A tyrosine at the end of a helix, with lysines and an arginine for neighbours, is the landmark of this site on the archaeal large ribosomal subunit protein eL18. The binder is a 64-residue minibinder. Every structure and binding effect described here comes from computer modelling, with nothing measured in the lab.

Target sequence: MVKRTGPTNVHLRKLIRFLERASNENEARIWRYVAELLSKPTRQKIEVNLGKIDRYTKEGDIIVVPGKVLGVGKLTKRVTIAAWKFSENASLKARRSGANVITIEELVKSNPTGSNIKIII

Starting binder: QPVKKSDGKYFTDDQQDAMFDAAMALGLDKEIQNEFYRKVDFEASADQNFEQFMAIVEAKRAAQ

This is the structural model for those sequences.
């Protein structure tokens, strides 16, 4: 049994390495934790619907999803959402609701210490 | 006893919901998550880290 083969997607592996470095350089354990969650086997990958994001956020929150955001539900808060992937529907609905849709790399660059960021899984 | 096994490191959906609901109910979800990330043990099981998270919640609740 292969315990930790890592992701086969080159871009995901690069993101994971980026997060591990950012964690060390900024003494920000949140990025190591996000990297660990992104490393999940495919059968256990994180997928979060907009409805769950809406349930657990408040106006102005900055959140990271270490996985894919899906478009089921309604997003009523203007939040910043960083994720590995967004479905087309999720990206469209989030932007129409006034949310700021960014990549995880962009989030780390703008907030290297990860303070006041919520992980939603 | 019921199966309490997880993959060892990953919270179950029930654990995630319990953690998020509890932190949100106090209105201190950011503060609780920040403290949790400073304390998380990457070698610990999901159950151990869940208990740590809920202990932080309880400490914050008691301090109100």
């Amino acid at each position: 049994m292969v315990k930790r083969t890592g992701p086969t997607n080159v871009h995901l592996r690069k993101l994971i390495r980026f997060l591990e470095r950012a964690s060390n350089e900024n003494e920000a354990r949140i990025w190591r934790y996000v990297a660990e969650l992104l490393s999940k086997p495919t059968r256990q990958k994180i997928e979060v619907n907009l409805g769950k994001i809406d349930r657990y956020t408040k106006e102005g929150d900055i959140i990271v999803v270490p996985g894919k955001v899906l478009g089921v539900g309604k997003l009523t808060k203007r939040v910043t959402i960083a994720a590995w992937k967004f479905s087309e529907n999720a990206s469209l609905k989030a932007r129409r609701s006034g949310a700021n849709v960014i990549t995880i790399e962009e989030l780390v660059k703008s907030n290297p210490t990860g303070s006041n960021i919520k992980i939603i899984i | 006893q019921p199966v309490k096994k997880s993959d060892g490191k990953y919270f179950t959906d029930d654990q995630q919901d319990a953690m998020f609901d509890a932190a949100m109910a106090l209105g201190l979800d950011k503060e609780i998550q920040n403290e949790f990330y400073r304390k998380v043990d990457f070698e610990a099981s999901a159950d151990q880290n869940f208990e740590q998270f809920m202990a932080i919640v309880e400490a914050k609740r008691a301090a109100q």

That landmark is the target's Tyr56, and the binder's first helix initially rests against it. The second helix lies along the target's strand around Lys118 and Ile119, and the loop after it reaches the target helix bearing Arg29 and Tyr33. All edits are to the binder.

## Trial 1: Y10L, E51D

Binder Tyr10, in the N-terminal loop, leans on the target's Lys40 and Pro41. Glu51, in the third helix, has no lasting target contact. The combined change is predicted to help binding greatly, and this variant becomes the current lead.

The binder shifts. Leu10 lies against the target's Tyr33 and hydrogen-bonds to it through the backbone, binder Asn34 gains a bond to the backbone of target Asn116, and Asp51 stays out of contact. A smaller side chain at 10 may permit better seating, but neither edit is tested alone.

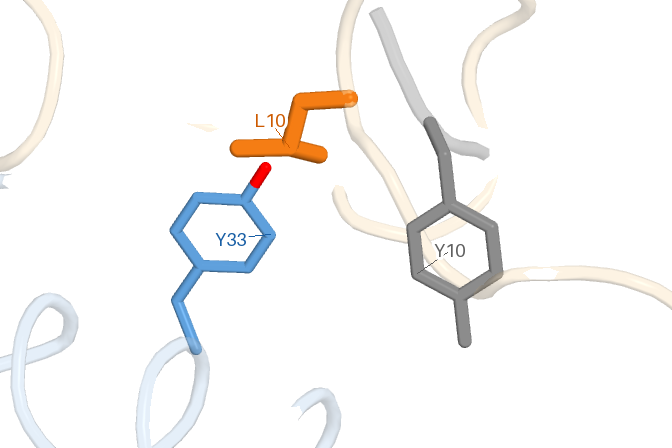
Y10L near target Tyr33, with the old binder overlaid on the new pose, the old side chain gray, the new one orange and target residues blue. The close-ups each come from a single predicted structure, whose polar contacts are dashed; a bond that most other predictions lack is treated as absent in the text.

## Trial 2: K5W

Binder Lys5, in the same loop, holds no steady contact with the target. According to the prediction, the K5W variant binds better than the current lead, so it takes over.

Trp5 settles against the target's Tyr33 and Leu37, and its backbone bonds to target Lys40. The pose moves again: Leu10 leaves Tyr33 for the target's Ile121, binder Asp13 pairs with target Lys52, and binder Gln16 meets Tyr56. The gain could come from the indole covering hydrophobic surface, from the rearrangement, or both.

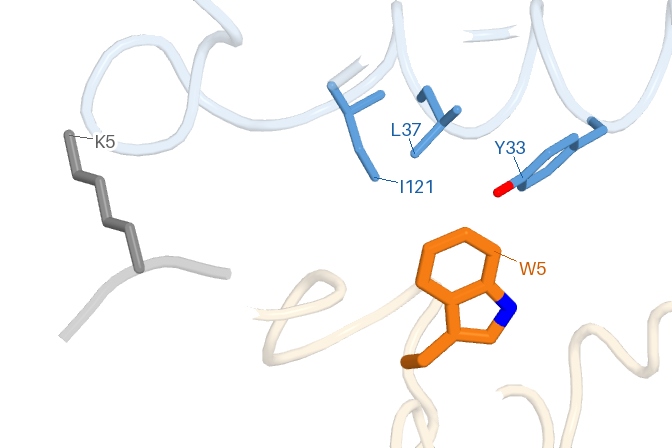
K5W with target Tyr33, Leu37 and Ile121, the old binder overlaid on the new pose.

## Trial 3: M24Y, V40E

Binder Met24, in the first helix, rests on the target's Tyr56 and Lys58. The backbone of loop residue Val40 hydrogen-bonds to target Arg29. For this binder, the pair is predicted to hinder binding severely, and the lead stands.

The variant cannot be placed reliably, so there are no new contacts to read. A rigid ring may not fit where flexible methionine does, or glutamate may unsettle the loop.

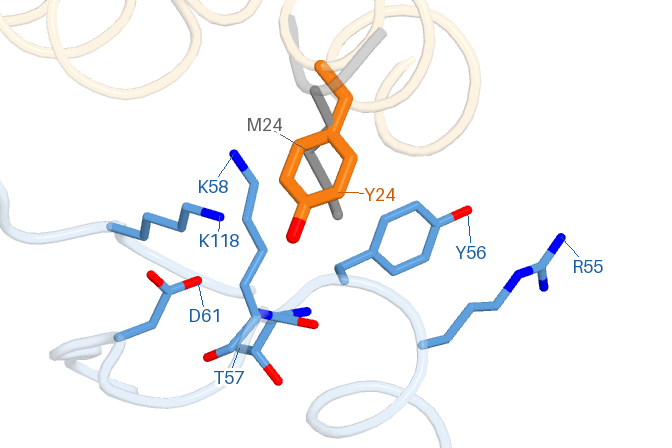
M24Y among target Arg55, Tyr56, Lys58 and Lys118.

## Trial 4: K30H

Binder Lys30, in the second helix, forms a salt bridge with the target's Asp61 and lies against its Asn116. The variant's predicted affinity is similar to that of the current lead, and the edit is not kept.

His30 hydrogen-bonds to Asp61 and still touches Asn116. Apparently a polar hydrogen-bonding partner can do this job without a full positive charge.

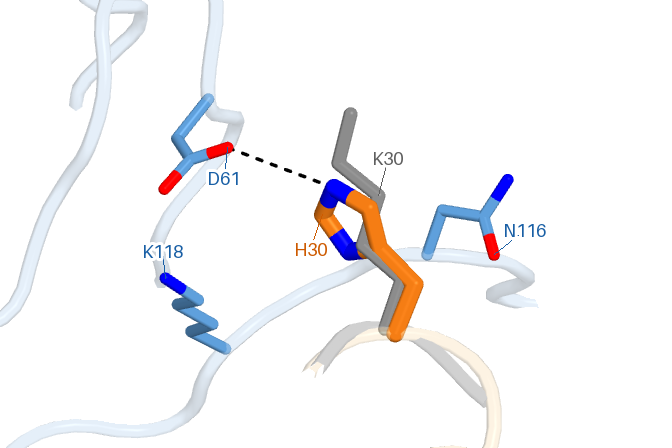
K30H beside target Asp61, Asn116 and Lys118.

## Trial 5: S6H, D21R, Y37W, V40A

Binder Ser6 grazes the target's Glu36 and Lys40, while Asp21 pairs with target Arg55. Binder Tyr37 sits among the target's Ile30, Tyr33 and Ile119, bonding to the Ile119 backbone, and Val40 has its backbone bond to Arg29. Together these edits are a large predicted loss for binding, and all are dropped.

Arg21 now puts positive charge beside Arg55, and binder Asp17 also loses its salt bridge there. Trp37 gives up Ile30 and the hydrogen bond. His6 makes no lasting contact, while Ala40 keeps the backbone bond. Charge repulsion and the missing tyrosine hydroxyl are both plausible causes.

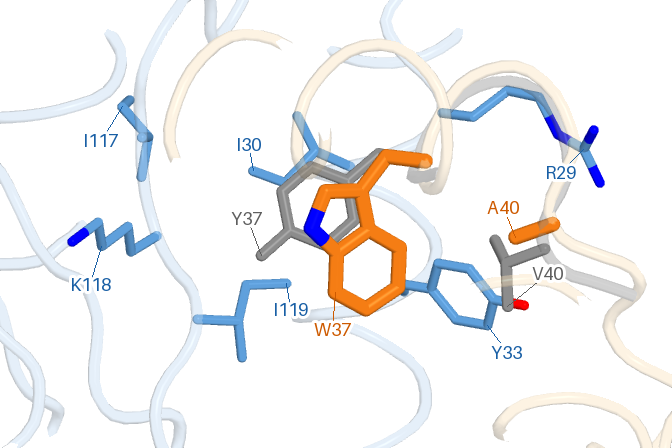
Y37W and V40A with target Arg29, Ile30, Tyr33 and Ile119.

## Trial 6: D17G, V40Q

Binder Asp17, in the first helix, lies against the target's Arg55 and Tyr56, forming a salt bridge with the former and hydrogen bonds with the latter. Val40 is the loop residue bonded to Arg29. The double change is predicted to hurt binding badly, so the current lead stays.

No dependable pose emerges. Glycine removes a well-connected carboxylate and tends to destabilize helices, which makes it the natural suspect, though V40Q may contribute.

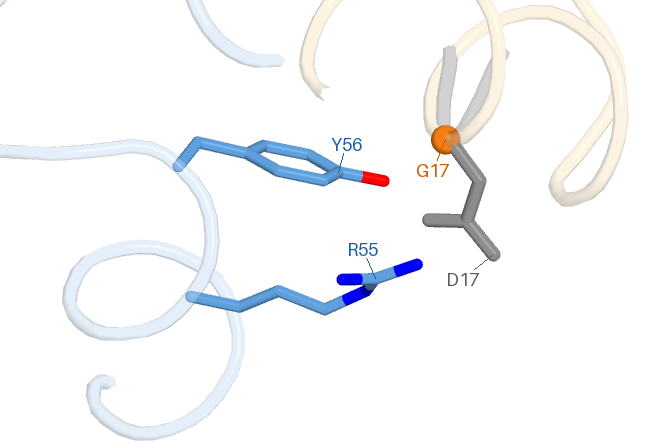
D17G near target Arg55 and Tyr56, with the variant overlaid on the earlier pose.

## Trial 7: D13N, D17E, F20L, Y37H

Binder Asp13 and Asp17 pair with the target's Lys52 and Arg55, respectively. Binder Phe20 rests on target Tyr56 and Lys118, and Tyr37 bonds to the backbone of target Ile119. According to the prediction, this variant binds far worse than the current lead, and it is discarded.

Neutral Asn13 loses its partner, and the longer Glu17 only brushes Lys52 and Tyr56. Leu20 keeps Tyr56 but not Lys118. His37 retains the tyrosine's packing without its hydrogen bond. Binder Asp21 and Gln33 pick up hydrogen bonds, evidently too little to compensate. The substitutions look conservative, but their losses probably add up.

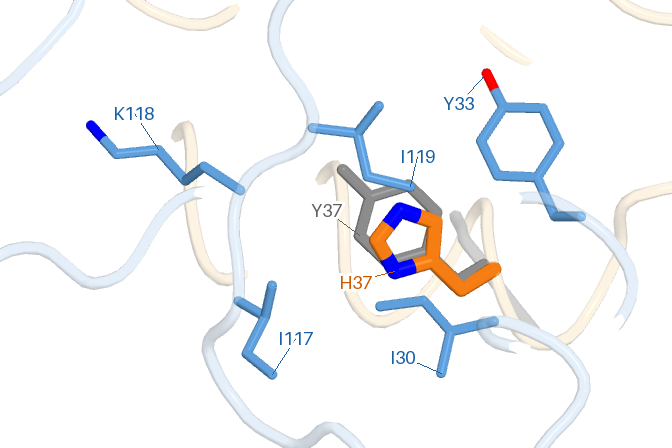
Y37H with target Ile30, Tyr33 and Ile119.

## Trial 8: D13E, D29E

Binder Asp13 pairs with target Lys52. Binder Asp29, in the second helix, bridges the target's Lys58 and Lys118, close to the like-charged Asp61. For this binder, lengthening both acids is predicted to hinder binding sharply, and neither edit is kept.

Glu13 still reaches Lys52, but Glu29 holds only Lys58. Binder Gln16 also loses its hold on the target's Tyr56 and Ile121. With the charges unchanged, the likely problem is reach: an extra methylene may misplace a carboxylate or nudge the helices.

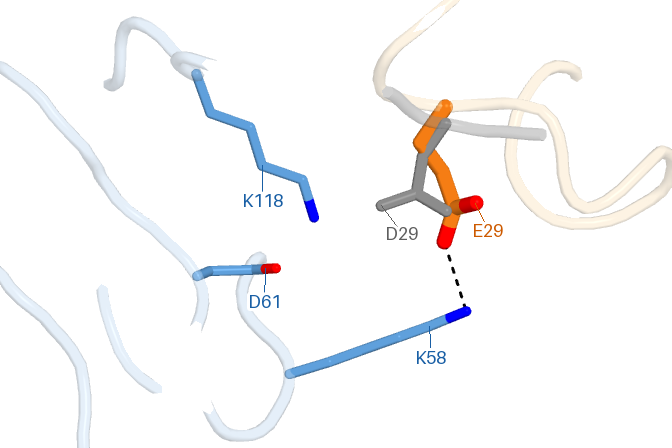
D29E with target Lys58, Asp61 and Lys118.

## Trial 9: F20V, G27W

Binder Phe20 lies against the target's Tyr56 and Lys118, while Gly27, in the turn between the first two helices, just skims target Lys58. Predicted affinity for this variant is much lower than for the current lead, which remains in place.

The model finds no trustworthy arrangement. Valine may be too short to replace the ring, and tryptophan may strain a turn suited to glycine.

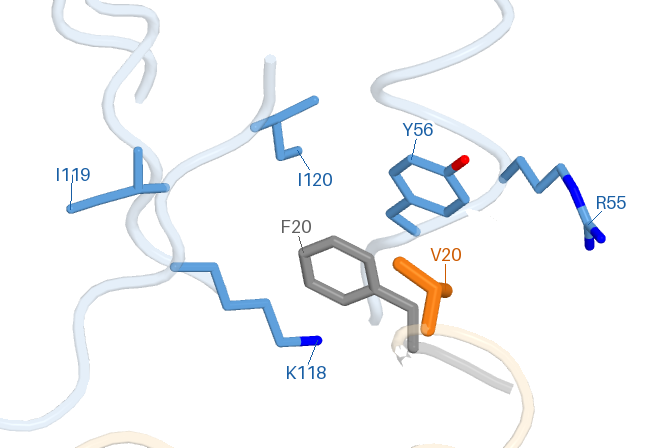
F20V near target Tyr56, Lys118 and Ile120, with the variant overlaid on the earlier pose.

## Trial 10: N34Y, F42Y

Binder Asn34 hydrogen-bonds to both the side chain and the backbone of target Asn116. Loop residue Phe42 lies across the target's Arg32, Tyr33 and Glu36. The pair is a heavy predicted loss for binding and goes no further.

Again the placement is too uncertain to interpret. Tyrosine probably cannot mimic the compact amide at 34, and the added hydroxyl at 42 may cost something too.

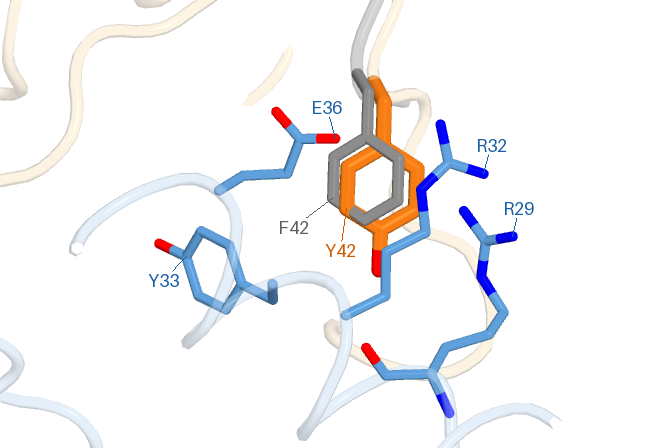
F42Y near target Arg29, Arg32, Tyr33 and Glu36, with the variant overlaid on the earlier pose.

## Trial 11: K30H, D47N

Binder Lys30 still pairs with the target's Asp61 and touches its Asn116. Asp47, in the third helix, has no regular target contact. This change is predicted to help binding, and both edits enter the current lead.

His30 behaves as before, and Asn47 remains off the interface. Elsewhere, Trp5 gains packing against target Lys40, and Phe42 against target Arg29. Since K30H alone made little difference, D47N or the combination seems responsible, though no direct contact explains how.

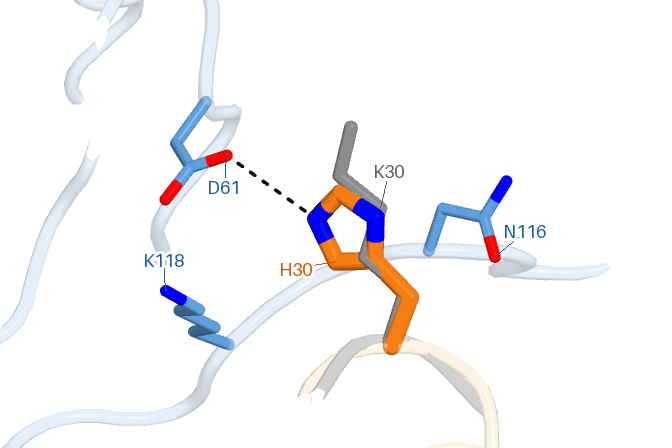
K30H with target Asp61, Asn116 and Lys118.

## Trial 12: W5K, Q33N, Q48E, A59E

Binder Trp5 now rests on the target's Leu37 and Lys40, and Gln33 lightly brushes target Ile117 and Lys118. Gln48 and Ala59, in the third helix, have no steady partners on the target. According to the prediction, this variant binds better than the current lead and replaces it.

Asn33 stays marginal, and Lys5, Glu48 and Glu59 make no lasting contacts. Leu10, however, gains the target's Thr42 and Lys45. The loop may settle differently without tryptophan, and extra negative charge may suit this basic target, but the effects cannot be separated. Trp5, helpful earlier, is dispensable in this combination.

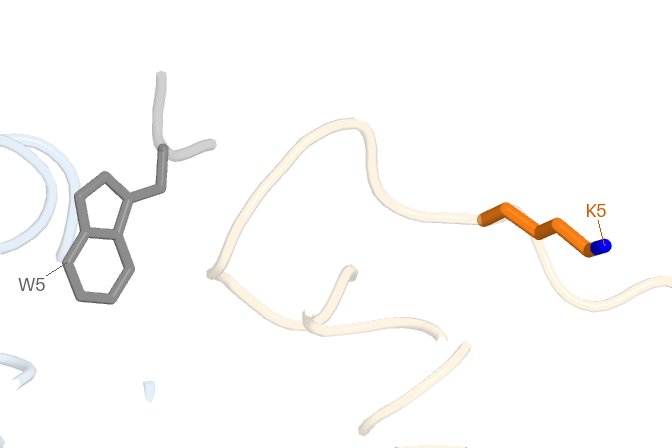
W5K with the old binder overlaid on the new pose and no target residue near enough to draw.

## Trial 13: D29Y, F42I

Binder Asp29 bridges the target's Lys58 and Lys118, and Phe42 covers target Arg29, Arg32, Tyr33 and Glu36. For this binder, the two edits are predicted to hinder binding greatly, and the lead is unchanged.

No convincing complex forms in the model. Tyrosine cannot supply the charge between the lysines, and isoleucine lacks a broad, flat face. Either could account for the drop.

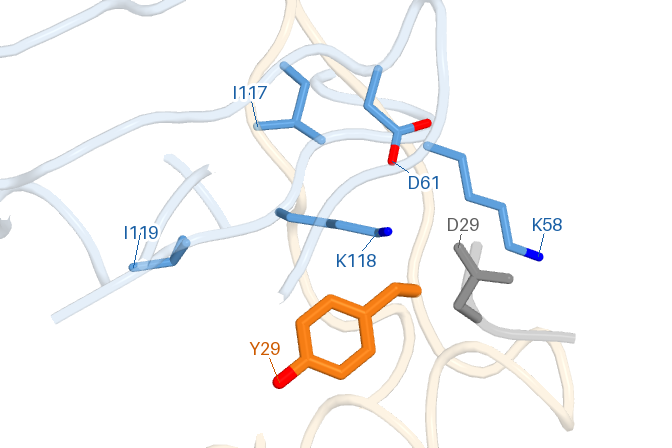
D29Y near target Lys58, Asp61 and Lys118, with the variant overlaid on the earlier pose.

## Trial 14: F36N

Binder Phe36, in the second helix, makes only glancing contact with the target's Tyr33. The variant's predicted affinity is far below that of the current lead, so phenylalanine stays.

The binder no longer docks with any certainty. So slight a contact hardly explains this. More likely, Phe36 supports the binder's own hydrophobic core, where a small polar residue would fit poorly.

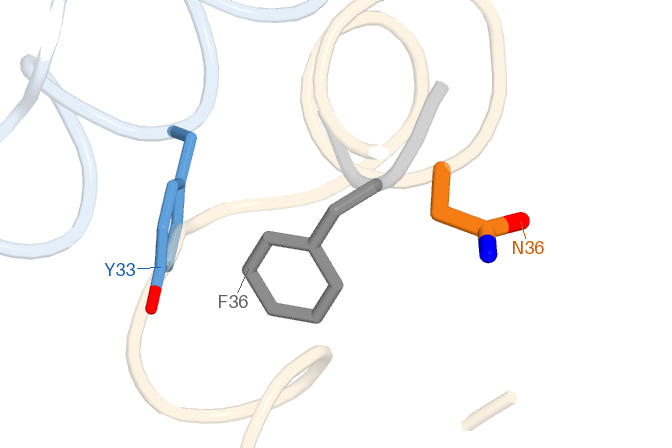
F36N near target Tyr33, with the variant overlaid on the earlier pose.

## Trial 15: H30K, R38Y

Binder His30 bonds to the target's Asp61 and touches its Asn116, while the backbone of binder Arg38 bonds to target Arg29. This pair is a major predicted loss for binding and is set aside.

There is no reliable pose to inspect. Lysine served at 30 in earlier leads, so suspicion falls on R38Y, which might disturb the end of the second helix.

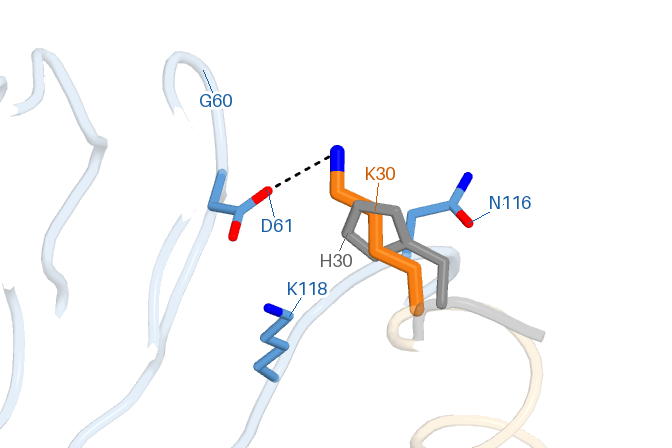
H30K near target Asp61, Asn116 and Lys118, with the variant overlaid on the earlier pose.

## Trial 16: Q16M, F42Y

Binder Gln16 lies against the target's Tyr56 and Ile121 and hydrogen-bonds to the Ile121 backbone. Phe42 spans the target helix from Arg29 to Glu36. The change is predicted to hurt binding substantially, and the current lead holds.

Met16 cannot make that bond and only grazes its neighbours. Tyr42 gains a bond to the Arg29 backbone but loses Arg32 and Glu36, and Leu10 slips off target Thr42 and Lys45. Both edited sites appear to fit less closely, so the blame may be shared.

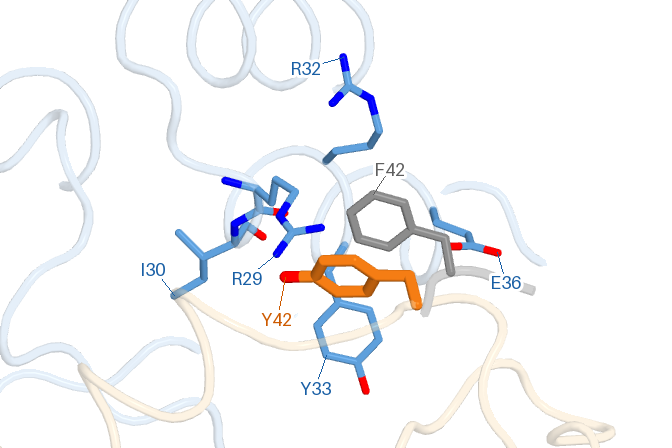
F42Y with target Arg29, Arg32, Tyr33 and Glu36.

## What this target wants

The best design overall comes from trial 12 and is predicted to bind far better than the start. It carries Y10L, K30H, Q33N, D47N, Q48E, E51D and A59E.

Final binder: QPVKKSDGKLFTDDQQDAMFDAAMALGLDHEINNEFYRKVDFEASANENFDQFMAIVEEKRAAQ

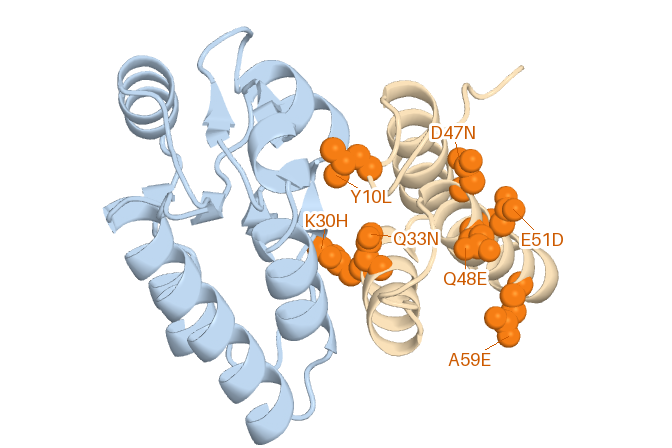
The final complex, with the target pale blue, the binder pale orange and side chains that differ from the start shown as orange spheres.

The predictions favor short acids facing the target's basic residues: binder Asp13 at Lys52, Asp17 and Asp21 at Arg55, and Asp29 between Lys58 and Lys118. They favor hydrophobic cover too, with binder Phe20 and Met24 on target Tyr56, Leu10 near target Ile121, and Phe42 across the helix bearing target Tyr33.

Hydrogen bonds complete the modelled interface. Binder Gln16, Asn34 and Tyr37 reach the target backbone at Ile121, Asn116 and Ile119, respectively, and the binder's backbone at 38 and 40 engages target Arg29. Either histidine or lysine at 30 suits target Asp61.

The predictions argue against lengthening, neutralizing or reversing those acids, swapping the aromatics at 20, 37 and 42, or replacing the amides at 16 and 34. Those warnings rest on combined edits, so each is tentative. The one isolated warning is against trading Phe36 for a small polar residue, even though it hardly meets the target.